# Side-chain replacements in a minibinder against an HD domain-containing protein

The target was an HD domain-containing protein from Bacilli: MLSKVQKIIIKDTEEYVFQLLKDDASGHDWWHIDRVRKLAKNIAENELEDINLFVCEMAALLHDVADGKLNNTEAEGEKKVRNWLSQYRLTKKESQQIMEIILHLSYKGGTNKVVLSSIEGRIVQDADRLDAMGAIGIARTMAYSGSKNRLIHDPAKKARDHLTIEEYRSGEDTAIMHFYEKLLRLKNEMNTTVGEQLAEKRHSYMEDYLKEFYAEWDGER

The starting binder was: MSFNFDELEKRVARRRAKGGDAGDEIYQMLLVLRMLKRILEAKEAEGIDDDDLEDLEAAIIILRRAIRRKLNRADDDDDDDDDD

The predicted pose of the binder on its target:
């Protein structure tokens, strides 16, 4: 349960992040942040009784502020978030938990294994991954692919099993290849029971989407 | 644990150094913020634990937000003054 003061701090942070991201057309826009926060709250409220919802919401709101795409160095991003948090009377434990989550999420550029130590961190990571799945994930994938001048689909192209960070960022694949190379694998990366349940639903939706996509591609419907 | 307003204080000082009505109003709001902080700290030092503490903390944060918004608007207005 959030205290009155915690709700006010969250509102402050919401406005701060909105101002940082309101003109960003990349996949890290304000609305992505808002959806991740909502997902994290949903997971937290349905998982375990000892979840620190304040840590979850703050980490969700701030998770892209320290991102390497928005900062020249990891130290710059960390300092930015730390300065923001220092304005409030947070406990040392709260500040450490929030920073731990943000730094693990923000500077994971590759597909390397990263184990978050807290349930709150696992919740926020699930929420962030879920936003790449389902109806929203499909829309985000198509918008991003269009921005990179990628084909929607090329039947001659084969999904790659493992992408290097360079290959992933090259933009040389199709939107449909991205489903097989990453998006359809995300349900197996969930950290929480509620995250798995939500991911299954979003995954099933993407499978149904692809089935219909191919039927339409072939002129059958 | 006490509020850390160091960055806000620096911004207000810089705005005030530029002169003008906006800086004066923002400074008056900062004075009120400082007073609220002193009242909160005095109550805590005396061991007073009542519903007023939560409301007072909330008021401090909300006033800080209002000051930040005014600073941001004043900074935006300065950028617009480059027009000919």
């Amino acid at each position: 349960m959030l205290s009155k003061v915690q709700k006010i701090i969250i509102k402050d942070t919401e406005e701060y992040v909105f101002q940082l991201l309101k003109d960003d057309a990349s996949g890290h826009d304000w609305w992505h942040i808002d959806r991740v926060r909502k997902l994290a709250k949903n997971i937290a409220e349905n998982e375990l009784e000892d979840i620190n919802l304040f840590v979850c919401e703050m980490a969700a709101l701030l998770h892209d502020v320290a991102d390497g795409k928005l900062n020249n160095t990891e130290a710059e991003g960390e300092k930015k978030v730390r300065n923001w948090l220092s304005q409030y009377r947070l406990t040392k434990k709260e500040s450490q938990q929030i920073m731990e989550i943000i730094l693990h999420l923000s500077y994971k550029g590759g597909t390397n294994k990263v184990v978050l130590s807290s349930i709150e961190g696992r919740i926020v990571q699930d929420a962030d991954r879920l936003d790449a799945m389902g109806a929203i994930g499909i829309a985000r994938t198509m918008a991003y692919s269009g921005s990179k001048n990628r084909l929607i689909h090329d039947p001659a192209k084969k999904a790659r099993d493992h992408l290097t960070i360079e290959e992933y960022r090259s933009g040389e694949d199709t939107a449909i290849m991205h489903f097989y190379e990453k998006l359809l694998r995300l349900k197996n990366e969930m950290n929480t029971t509620v995250g798995e349940q939500l991911a299954e639903k979003r995954h099933s939706y993407m499978e149904d989407y692809l089935k219909e996509f191919y039927a339409e591609w072939d002129g059958e419907r | 644990m006490s509020f850390n307003f160091d960055e806000l204080e620096k911004r207000v000082a810089r705005r005030r150094a530029k002169g003008g009505d906006a800086g004066d109003e923002i400074y008056q709001m900062l004075l009120v913020l400082r007073m609220l902080k002193r009242i909160l700290e005095a109550k805590e030092a005396e061991g007073i634990d009542d519903d007023d503490l939560e409301d007072l903390e909330a008021a401090i944060i909300i006033l800080r937000r209002a000051i930040r918004r005014k600073l941001n608007r004043a900074d935006d207005d300065d950028d617009d003054d480059d027009d000919d």

All structures and outcomes described here were computed, and none was measured.

## 1. F3I+E44D+R65W

This variant looked like neither a better nor a worse predicted binder than the starting design. I3, in the binder's opening loop, and D44, in helix 2, both kept contact with target R89. In helix 3, tryptophan retained R65's packing on target K11 but lost its salt bridge to D12 and hydrogen bond to the I8 backbone. Gains elsewhere, including a salt bridge from binder E57 to target R89, may have compensated.

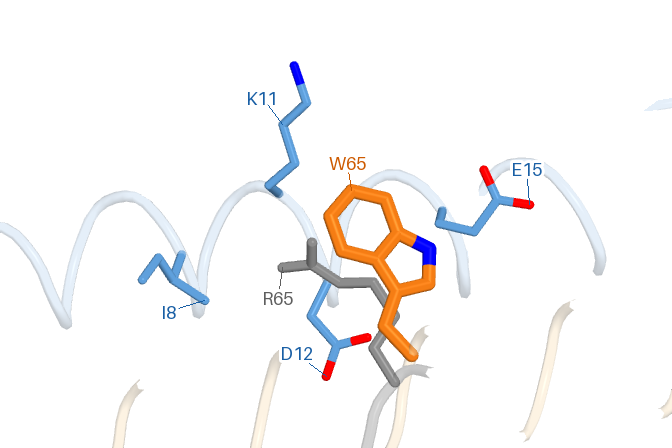
R65W near target I8, K11, D12 and E15, with the old side chain gray, the new one orange and target residues blue. Dashes in these pictures mark polar contacts in a single prediction; the text counts only contacts that most of the models share.

## 2. R68N

In the modelled complex, R68N was an affinity-neutral replacement. The helix 3 arginine had paired with target D12 and lain against W84, whereas asparagine made no lasting contact. That salt bridge appeared dispensable, perhaps because binder R64 and R65 also served D12.

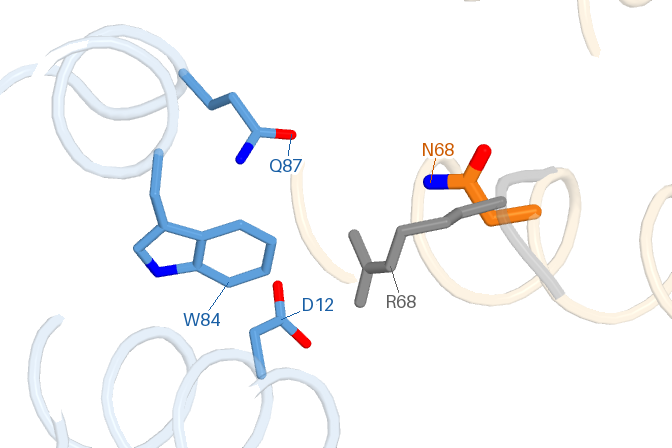
R68N with target D12, W84 and Q87.

## 3. E57F

The model said E57F greatly weakened the interface. The glutamate, in helix 3, had rested against target V5, and with phenylalanine the binder could not be placed reliably. A rigid ring may have been too bulky here, or a poor substitute for an acid near target R89.

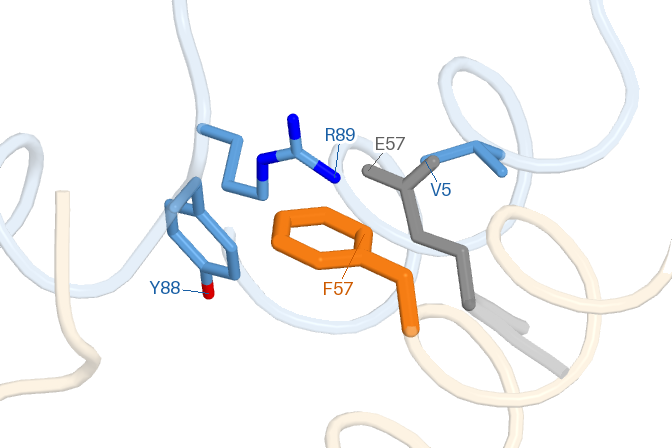
E57F with target V5, Y88 and R89.

## 4. R64A

R64A was predicted to bind about as well as the starting design, still the best so far. Alanine gave up the helix 3 arginine's salt bridge to target D12 and hydrogen bond to Q87. Binder F5 and N72 found contacts with target Q87 and Q19, respectively, possibly offsetting the loss.

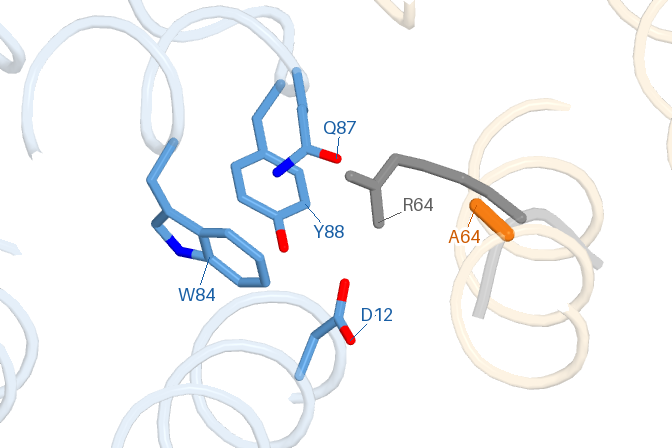
R64A with target D12, W84, Q87 and Y88.

## 5. L40Y

For the complex, L40Y left the predicted affinity essentially unchanged. The helix 2 leucine had only grazed target R89, while tyrosine lay against it and added a hydrogen bond. Binder M1 stopped packing on the same arginine, so one contact may simply have displaced another.

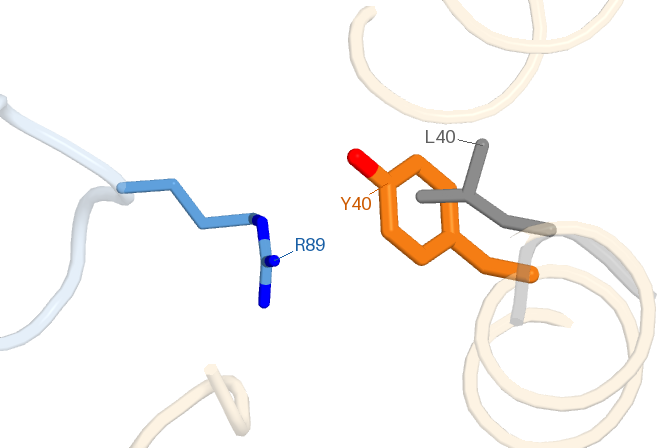
L40Y beside target R89.

## 6. E54F

According to the model, E54F weakened the interface. The helix 3 glutamate had leaned on target K4 and hydrogen-bonded to its backbone. Phenylalanine's side chain cannot form that bond and offers the lysine no countercharge. These are plausible causes, although no dependable structure emerged to check them.

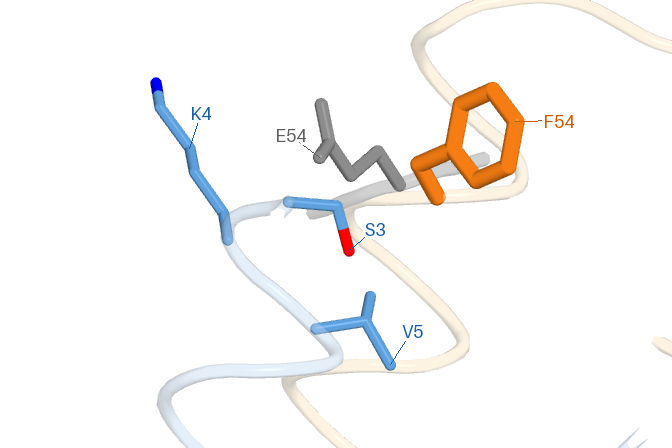
E54F with target S3, K4 and V5.

## 7. F5I

F5I looked no better and no worse in predicted binding than the best design so far. The helix 1 phenylalanine had just brushed target Q87, and the smaller isoleucine made no persistent contact, suggesting that the ring contributed little in this pose.

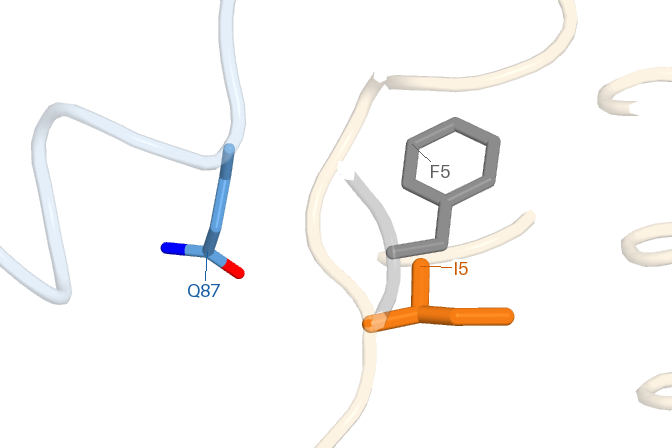
F5I near target Q87.

## 8. F5K

F5K was an affinity-neutral change in the computed complex. Lysine likewise lost the glancing contact with target Q87 and found no partner. Tolerance of both a branched hydrophobe and a positive charge fitted a position at the edge of the interface.

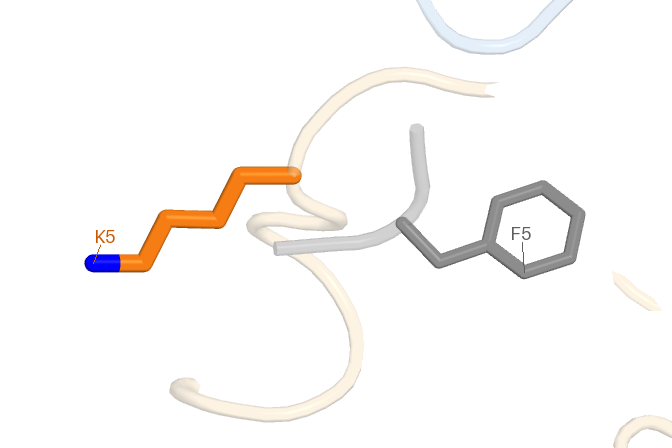
F5K, with the old binder laid onto the new pose and no target residue close enough to draw.

## 9. R69F

The model said R69F left the interface about as strong as before. In helix 3, a salt bridge to target E15 became packing against the same residue, and binder R65 lost its polar links to target I8 and D12. Charge pairing here seemed optional, as it often is where water competes.

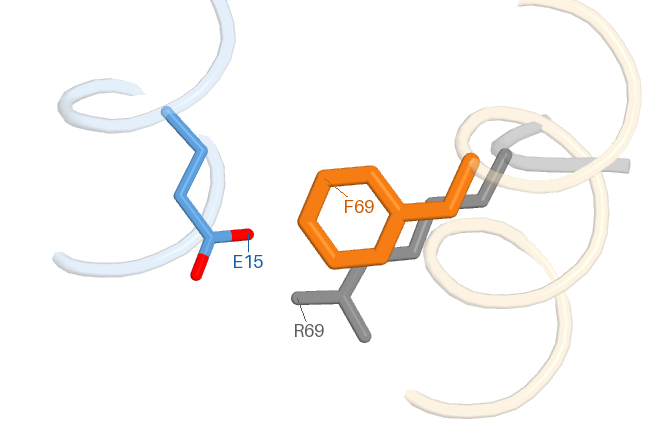
R69F beside target E15.

## 10. R68D

R68D looked like a better predicted binder and became the best design so far. Aspartate abandoned the arginine's contacts with target D12 and W84 and only skimmed Q87. Binder E57 gained a salt bridge to target R89, but that had also happened in neutral variants, so the contacts did not explain the gain. Since R68N was neutral, the negative charge may have mattered, perhaps by easing repulsion among the arginines of helix 3.

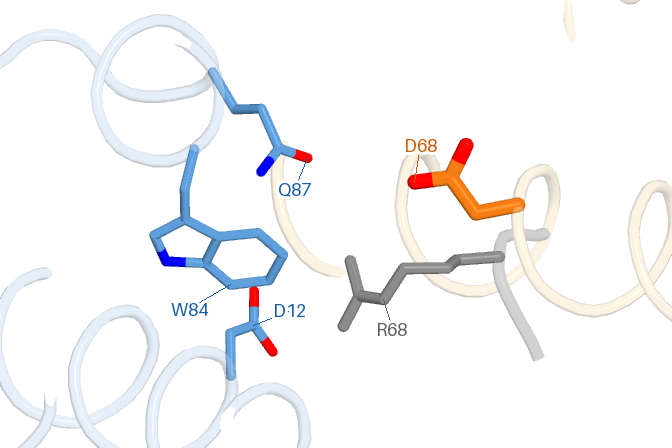
R68D with target D12, W84 and Q87.

## 11. N4Q+L40V+R64K

Added to R68D, these replacements sharply reduced the predicted affinity. Binder N4, in helix 1, and L40 had made marginal contacts with target S86 and R89, respectively, while R64 had lain against Q87. The variant had no convincing bound arrangement, and no single replacement could be blamed. Position 64 had tolerated alanine, but that was with R68 still present.

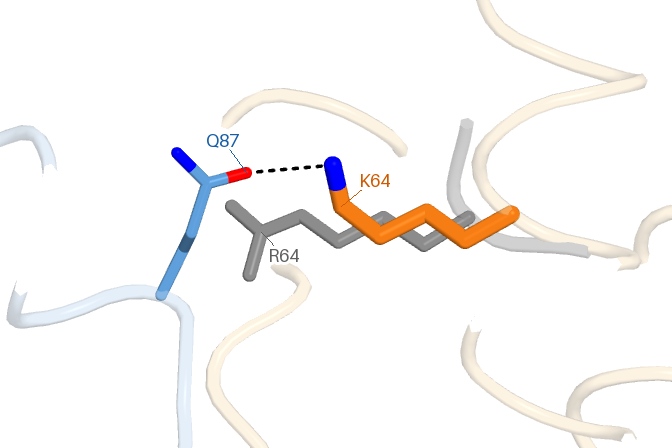
R64K beside target Q87.

## 12. E7H

In the model, E7H left the strength of the R68D interface intact. Neither glutamate nor histidine at this helix 1 position engaged the target consistently, which probably explains why removing the charge mattered little.

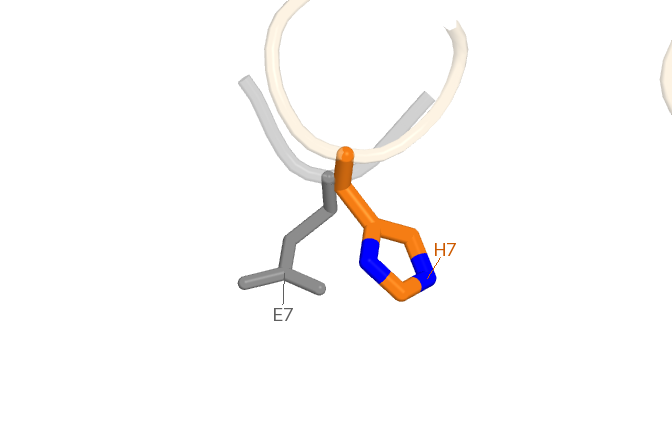
E7H, with no target residue close enough to draw.

## 13. E57D

E57D looked like a worse predicted binder than the best design so far. Aspartate preserved both the packing on target V5 and the salt bridge to R89, and binder F3 and N4 even gained contacts, so nothing obvious was missing. Being a methylene shorter, it may have made the same interactions with poorer geometry. Together with E57F, this suggested a need for glutamate's length and flexibility.

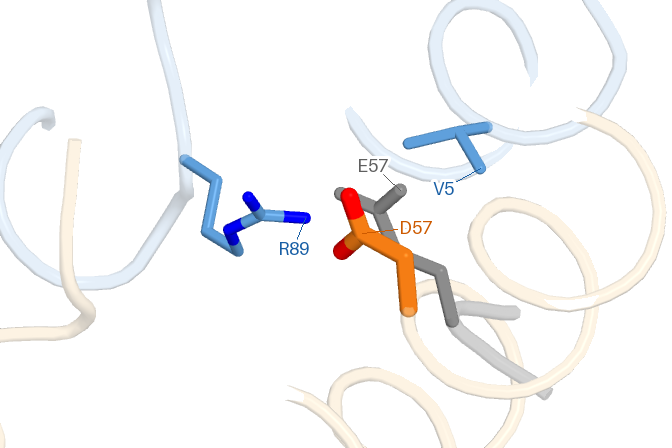
E57D with target V5 and R89.

## 14. F3N+N4F+I62L

This combination enhanced the predicted affinity and was carried forward with R68D. The binder shifted on the target, and position 3 left target R89 for a light touch on N83. Where binder N4 had scarcely met target S86, F4 packed against W84 and Q87 and made a backbone hydrogen bond to N83. L62, in helix 3, kept isoleucine's contact with target I8.

Binder L40 and E44 now packed on target R89, while M1 lost its hydrogen bond there and E54 lost its bond to the target K4 backbone. An aromatic ring against tryptophan is an attractive explanation, but none of these replacements was tested alone.

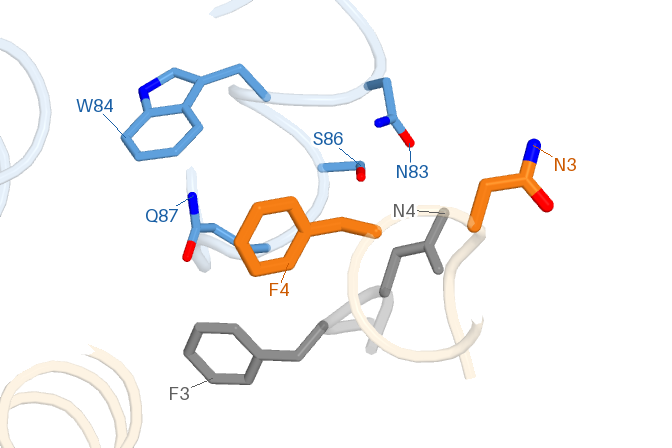
N4F and F3N near target N83, W84, S86 and Q87, with the old binder laid onto the new pose.

## 15. R65M

The model said R65M strengthened the interface of the preceding variant, and it was kept. Arginine had formed salt bridges with target D12 and E15, whereas methionine packed against K11 and D12. A flexible, nonpolar chain may have covered their aliphatic portions without the cost of desolvating a charge. Tryptophan had also reached target K11 in variant 1 without a net gain, though alongside other replacements and on a different background.

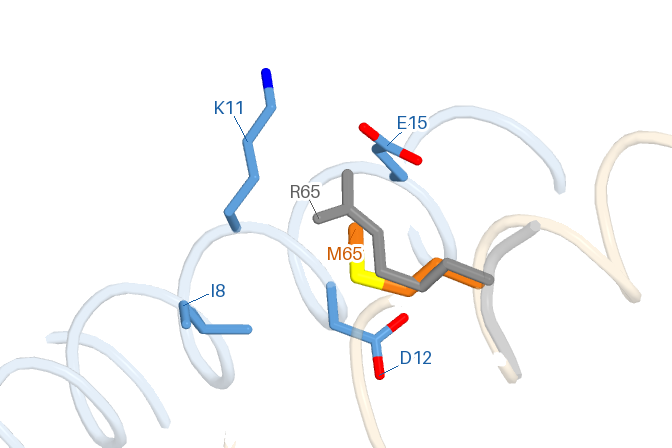
R65M with target I8, K11, D12 and E15.

## The final design

The best design overall carried F3N+N4F+I62L+R65M+R68D. It had a confidently modelled interface and was predicted to bind far better than the starting design.

Its sequence was: MSNFFDELEKRVARRRAKGGDAGDEIYQMLLVLRMLKRILEAKEAEGIDDDDLEDLEAAIILLRMAIDRKLNRADDDDDDDDDD

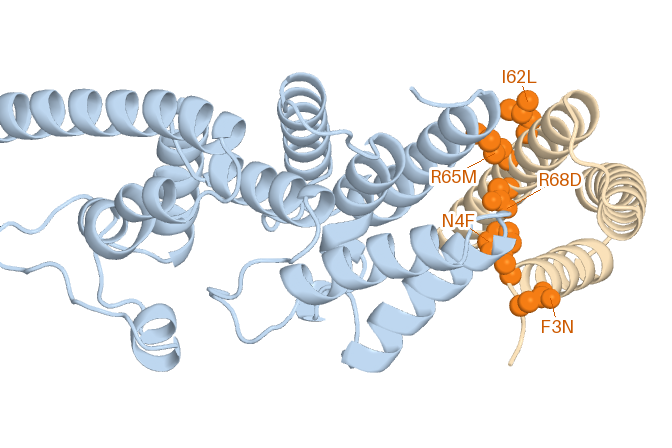
The final complex, with the target pale blue, the binder pale orange and side chains that differ from the start as orange spheres.

## What this target wants from a binder

The predictions favored a nonpolar center on binder helix 3, with I61 against target I8, I9 and Y88, L62 against I8, and M65 across K11 and D12. I61 was never varied, so its importance rested on structure alone. Phenylalanine at binder position 4 extended the interface to target W84 and Q87, as part of a favorable combination.

Acidic side chains were favored beside the target's basic residues. Binder E54 and D55 met target K4, while E44 and E57 paired with R89. Glutamate was preferred at 54 and especially at 57. The replacements to avoid were phenylalanine at either position, aspartate at 57, and the combination N4Q+L40V+R64K.

Positive charge facing target D12 and E15 was less valuable. Binder R64 and R69 kept salt bridges there, but each had been replaceable in the starting design, and positions 5 and 7 were also tolerant. The predictions preferred methionine at 65 and aspartate at 68 to arginine, even at the cost of salt bridges.